# Editing a minibinder against an integrase SAM-like N-terminal domain

The target is the integrase SAM-like N-terminal domain-containing protein of *Iocasia fonsfrigidae*.

Target sequence: MWFMTVFKEKMIQDMKLRNFSSRTQVCYLRHIEHFENFFDSDADSLNSDHIREFLAHAIDVRNLSTGYVNQAYSALRFFFESTLDQHWDIKYIPKVKKQKKLPVILSKKEIQAIFDRVNNLKHKGY

Starting minibinder: MTHLELIQRFREENNLTEEEEDYFEDLLDMLEADEDGDPGFFISLDDFEDLEELIDFVQDNFQNYLGPDDEDGLEFLQRFVRFFRRFVNQ

Computed backbone of the complex, before any changes:
Amino acid sequence: MWFMTVFKEKMIQDMKLRNFSSRTQVCYLRHIEHFENFFDSDADSLNSDHIREFLAHAIDVRNLSTGYVNQAYSALRFFFESTLDQHWDIKYIPKVKKQKKLPVILSKKEIQAIFDRVNNLKHKGY
Amino acid sequence: MTHLELIQRFREENNLTEEEEDYFEDLLDMLEADEDGDPGFFISLDDFEDLEELIDFVQDNFQNYLGPDDEDGLEFLQRFVRFFRRFVNQ
């Protein structure tokens, strides 16, 4: 708490005033911390060029999932647009999209992930 | 009924347009964010204690993703939230 910048404290207040869930608040703060760590700088000193570089690196170099990157996008947009009161240029910082494919029910990955969570204690042999 | 089963039921019962399928896929991706970017932190359907917590997370996170000017996306979000809230009170 006492190590936070004024703007991260403001972000927390902004999220509370909007009644964001605890999970959303934790998620957003971690994404801001990752952004700051990537540039070794406080987020309020960074700009849209840094945002583009961070998101592009997550996609192109780290090959992170679209879901993870879109959560980072959401957290950054909230911080810059709501907390810093800066313009968010959607044309300059576009949303990340998957290749379009409509599964019949769910993808095999989604089904397997749910199955694995139901059996999170893997004590049974094969 | 599990959270996943309700999500699949939403898709099956609501005859989503092609544009609504795009919003739905983005929403689902946010619910399956794995820990590749942050070892020790991920989002999964099983981590939500109840349906109200899931609804709150989706509403907050996806609303911020869409932004205030995406009227069609915000309308889709409200349709999703309204469907799931039917089951909170059952």

Every structure and outcome described here is a prediction, and none rests on measurement.

## D to Y at position 22

The first step changes D to Y at position 22, in the binder's second helix, and predicted affinity holds level. The aspartate has no stable partner, and the tyrosine only grazes target K97 in a shifted pose. The starting design remains the incumbent.

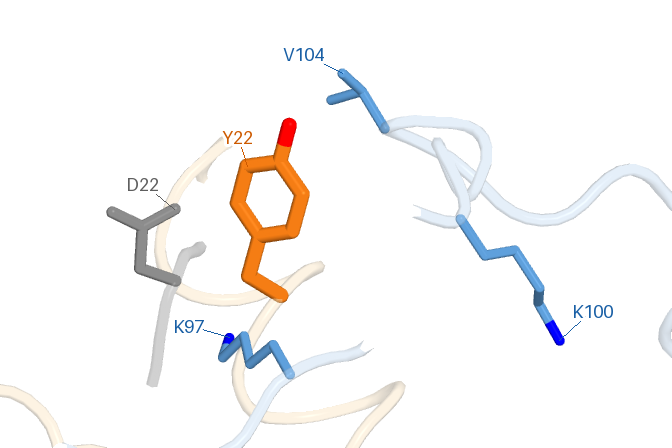
D to Y at position 22 near target K97, K100 and V104, with the old side chain gray, the new one orange and target residues blue. The close-ups each come from a single predicted structure, whose polar contacts are dashed; the text counts only contacts that most of the models share.

## M to F at 30, D to E at 38

Computed binding goes up with M to F at position 30 (second helix) and D to E at position 38 (the following loop). Like the methionine, the phenylalanine lies against target N70 and Q71, while the longer acid moves its salt bridge from target R30 to R62. Binder F42 also gains contact with target Y68. Neither edit can be credited alone, and both enter the incumbent.

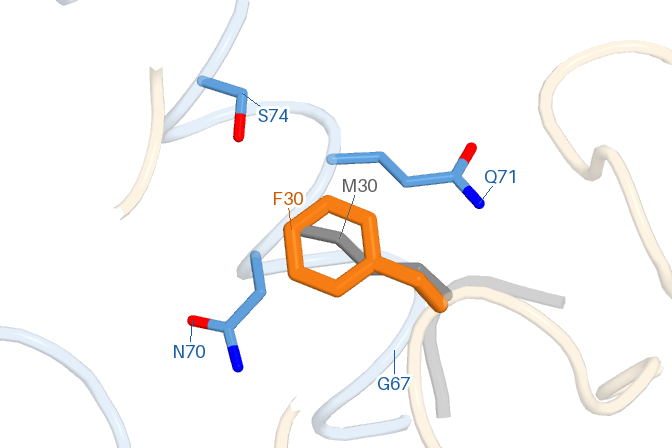
M to F at position 30, with target G67, N70, Q71 and S74.

## D to E at position 47

Changing D to E at loop position 47 leaves predicted affinity essentially unchanged. The glutamate keeps the backbone hydrogen bond to target R23 and adds a salt bridge, but binder D22 loses one to target K97. The changes may cancel, and the incumbent stands.

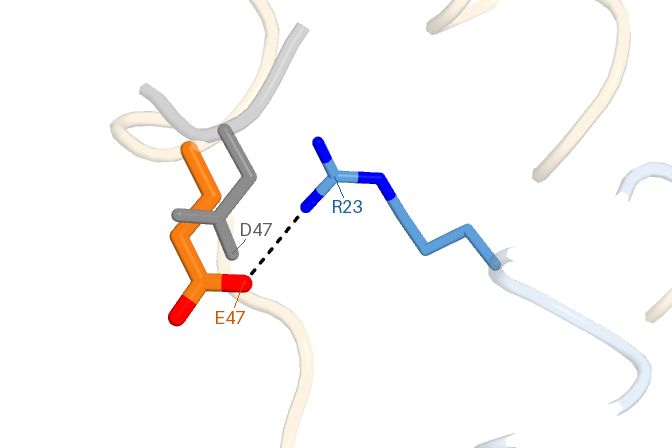
D to E at position 47, beside target R23.

## G to E at 40, F to E at 41, I to D at 43

With three loop edits, G to E at position 40, F to E at position 41 and I to D at position 43, predicted affinity rises. Binder E40 merely brushes target R30, where the glycine made a backbone hydrogen bond. E41 hydrogen-bonds to target H34 and Y68, against which the phenylalanine only rested, and D43 adds a salt bridge to target R23. Acids plausibly suit this arginine-rich surface better than hydrocarbon does. All three are carried forward, their separate shares unknown.

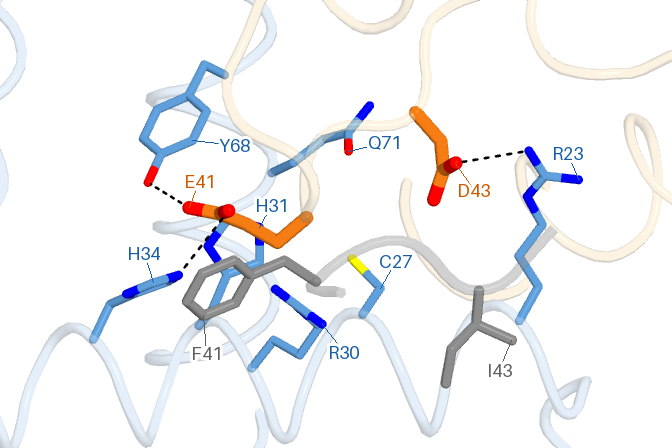
F to E at position 41 and I to D at position 43, with target R23, R30, H34, Y68 and Q71.

## E to S at 53, Y to M at 65, G to R at 67

This step combines E to S at position 53 and Y to M at position 65, both in the third helix, with G to R at loop position 67; predicted affinity falls sharply. The model cannot place the variant reliably. The edits remove the acid paired with target R23, replace the ring lying against target Y73, and add positive charge near target R77. Any could be responsible, and none is kept.

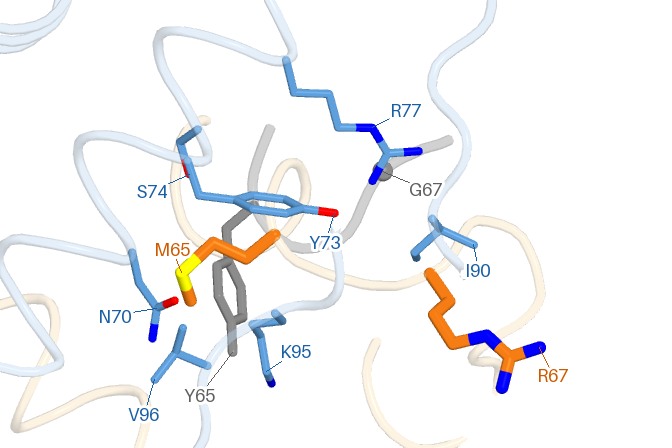
Y to M at position 65 and G to R at position 67, with target N70, Y73, R77 and K95.

## P to G at position 39

P to G at loop position 39 makes the binder much less likely to bind, by the model. The proline rests on target L64, whereas glycine finds no lasting partner. The pose moves, and binder D26 and D29 lose contacts with target K97, G67 and K98. Proline restricts the backbone and may hold this loop in shape, so it stays.

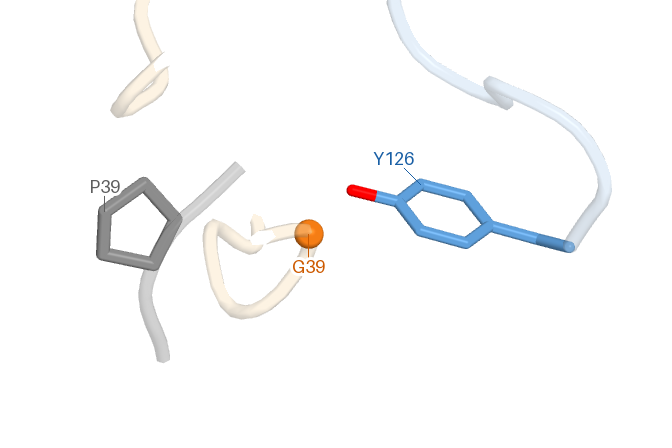
P to G at position 39, with the old binder laid onto the new pose and target Y126 drawn.

## R to S at 11, E to L at 38, N to T at 64

Predicted affinity is far lower after R to S at position 11 (first helix), E to L at position 38 (loop) and N to T at position 64 (third helix). Position 11 has no persistent target contact either way. The leucine trades a hydrogen bond to target S65 for contact with L64 and Y68, and the threonine preserves the hydrogen bond to target Y28. These modest changes do not explain so large a drop. The incumbent is retained.

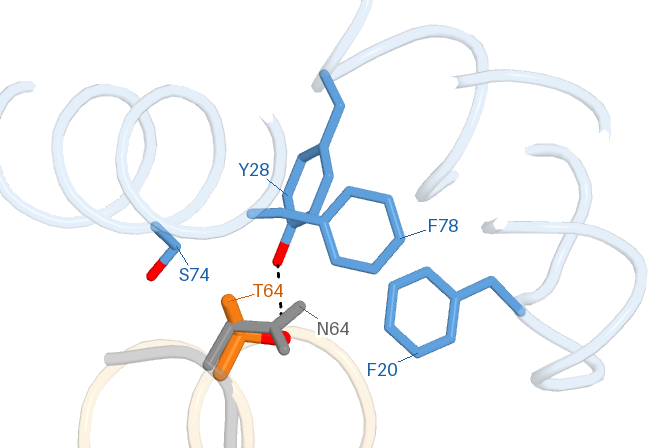
N to T at position 64, with target F20, Y28, S74 and F78.

## F to M at position 84

For F to M at position 84, in the fourth helix, computed binding goes up. Neither residue steadily touches the target, so the contacts give no explanation; a flexible methionine might alter packing within the binder. The edit joins the incumbent.

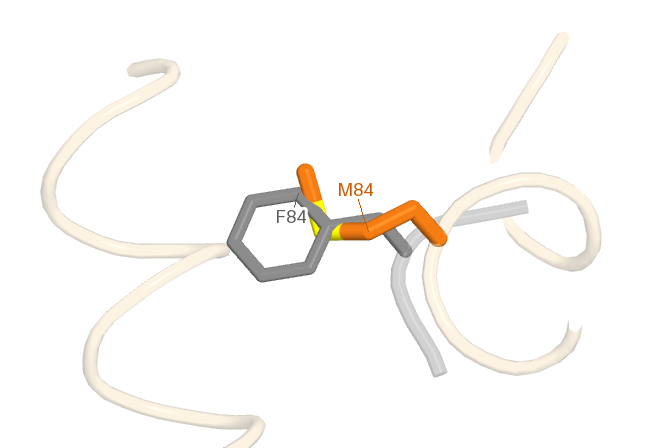
F to M at position 84, with no target residue close enough to draw.

## P to G at position 39, alongside M84

Applied to the new incumbent, P to G at position 39 again sends computed binding steeply down. Here the proline touches target L64 and Y68, and the glycine variant has no dependable placement. The repeated result supports a role for proline's rigidity or its nonpolar ring, and the edit is discarded.

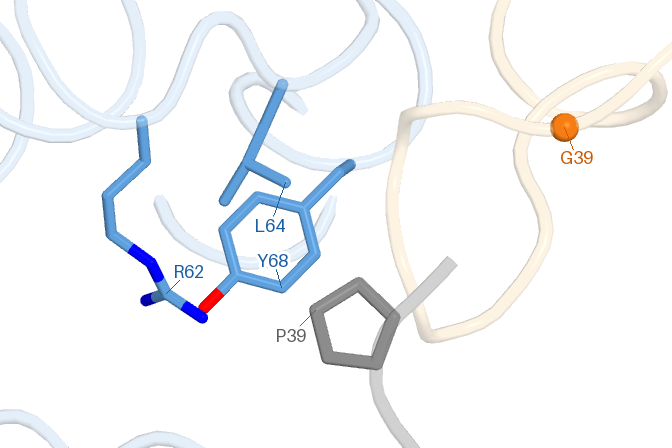
P to G at position 39, with the variant laid onto the earlier design's pose beside target R62, L64 and Y68.

## Y to E at 65, L to E at 66

Y to E at position 65 and L to E at position 66, ending the third helix, lower predicted affinity greatly. In the incumbent, both residues hydrogen-bond through their backbones to target R77 and K95; the variant yields no trustworthy complex. Basic neighbours do not guarantee that acids will help, perhaps because hydrophobic side chains position this backbone. Both edits are dropped.

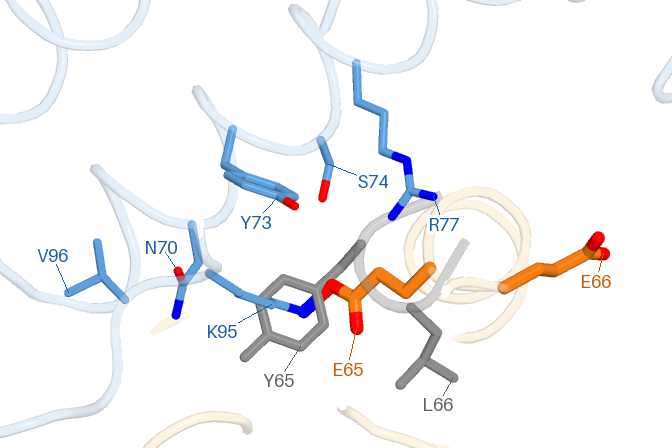
Y to E at position 65 and L to E at position 66, with target Y73, S74, R77 and K95.

## E to L at 35, F to V at 57

The binder is far less likely to bind, by the model, with E to L at loop position 35 and F to V at position 57 in the third helix. The phenylalanine spans target R23, T24, C27 and Q71, while valine reaches only R23. In the displaced pose, the leucine skims that same patch, where the glutamate had no regular partner. Lost aromatic bulk is a plausible cause, though not isolated. The incumbent stays.

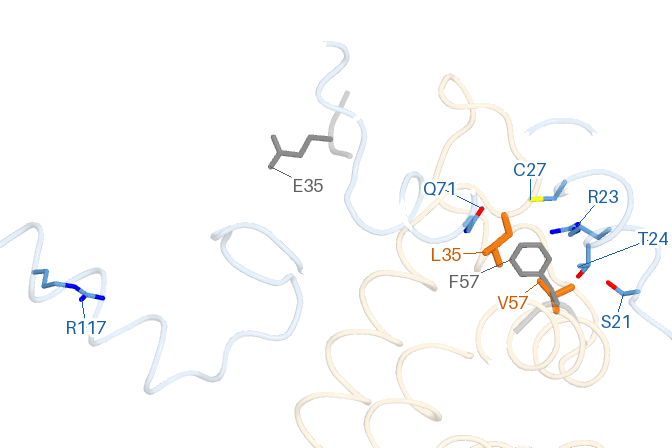
F to V at position 57 and E to L at position 35, with target R23, T24, C27 and Q71.

## N to T at position 61

Predicted affinity is higher with N to T at position 61, in the third helix. The asparagine hydrogen-bonds to target T24 and Y28; threonine instead nestles against both and keeps the backbone bond to target S74. Its compact, methyl-bearing side chain may fit better. Elsewhere, binder E40 gains contacts with target H34, R62 and Y68, as P39 and E41 lose Y68. This variant becomes the incumbent.

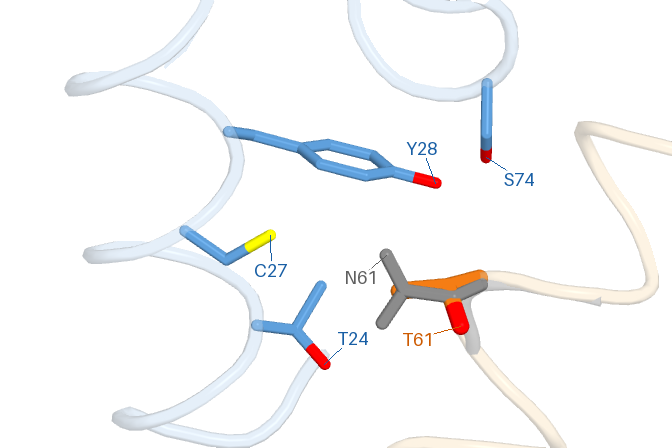
N to T at position 61, with target T24, C27, Y28 and S74.

## Y to V at position 65

Y to V at position 65 makes no appreciable difference to computed binding. Valine still meets target N70 and K95, but loses Y73 and the backbone bond to K95. An aromatic ring thus appears dispensable here, although the incumbent keeps its tyrosine.

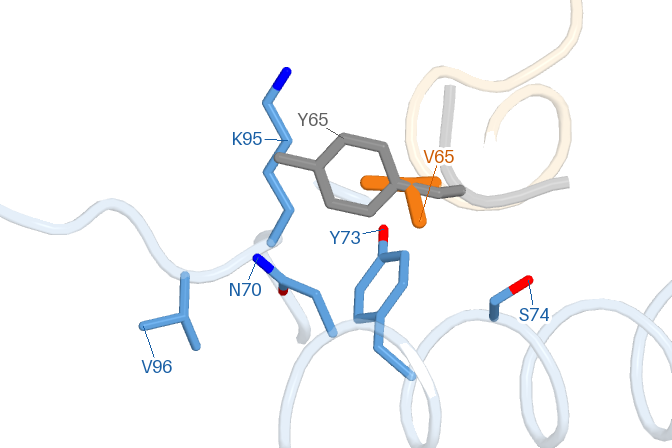
Y to V at position 65, with target N70, Y73 and K95.

## F to W at 30, E to P at 32, F to Y at 42

Together, F to W at helical position 30, E to P at loop position 32 and F to Y at loop position 42 cause a large fall in predicted affinity. The tryptophan loses the backbone bond to target Q71, and the tyrosine loses contact with that same residue. The proline forfeits a salt bridge to target K98. Larger rings, lost charge or a constrained backbone could each contribute, and none of the edits is adopted.

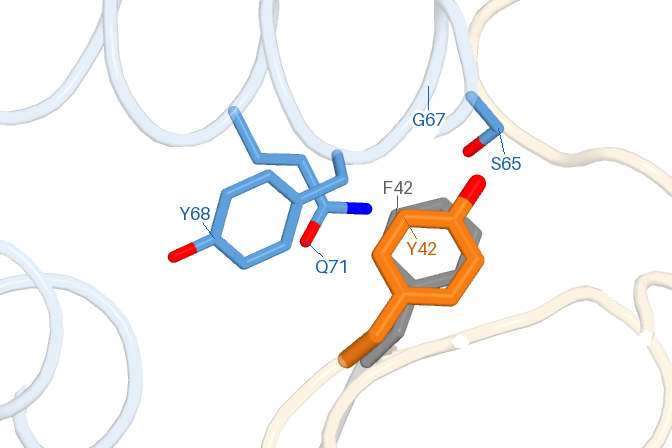
F to Y at position 42, with target S65, G67, Y68 and Q71.

## D to P at position 26

Computed binding goes down with D to P at position 26, in the second helix. The salt bridge to target K97 disappears, as does the backbone bond between binder D29 and target G67. Proline lacks both the charge and the amide hydrogen that a helix uses, so either loss may matter. The aspartate remains.

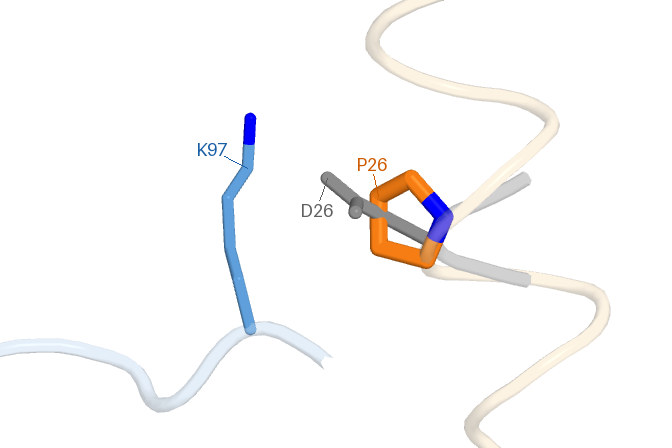
D to P at position 26, beside target K97.

## L to G at position 66

After L to G at position 66, predicted affinity is much lower. The binder repositions, and this residue's backbone bonds to target S74 instead of R77 and K95. Since leucine engages the target through its backbone, its side chain probably helps by stabilising the end of the third helix. The incumbent is unchanged.

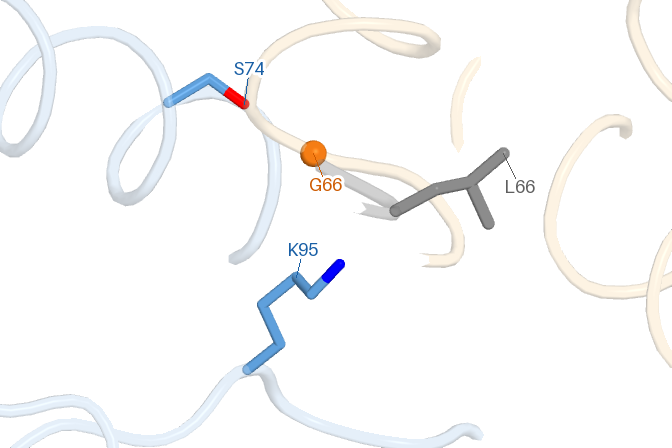
L to G at position 66, with the old binder laid onto the new pose beside target S74 and K95.

## The resulting design

The best design is the incumbent established by N to T at position 61, also carrying F30, E38, E40, E41, D43 and M84. Its modelled interface is confident, and its predicted affinity is far higher than at the start.

Final sequence: MTHLELIQRFREENNLTEEEEDYFEDLLDFLEADEDGEPEEFDSLDDFEDLEELIDFVQDTFQNYLGPDDEDGLEFLQRFVRFMRRFVNQ

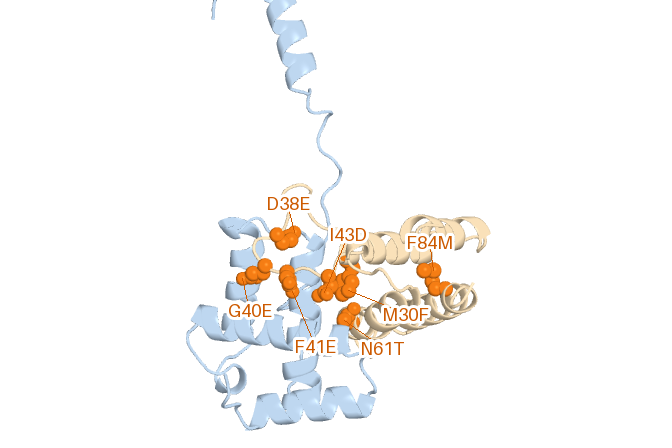
The final complex, with the target pale blue, the binder pale orange and side chains differing from the start as orange spheres.

## What the target wants from a binder

The predictions favor acids facing the target's basic residues: binder D26 at K97, E32 at K98, E40 at R62, D43 at R23 and R30, E53 at R23, and D70 at K95. Between these, binder F30, F42 and F57 surround target Q71, while D60, T61 and N64 supply smaller polar side chains along target T24 and Y28. Many of these preferences are inferred from contacts or combined edits.

Single edits give firmer support to proline at binder position 39, threonine at 61, leucine at 66 and, away from the interface, methionine at 84. Position 65 accepts tyrosine or valine. The predictions argue against glycine at 39 or 66 and proline at 26 and, less certainly, against shrinking F57, enlarging the rings at 30 and 42, or placing acids at both 65 and 66.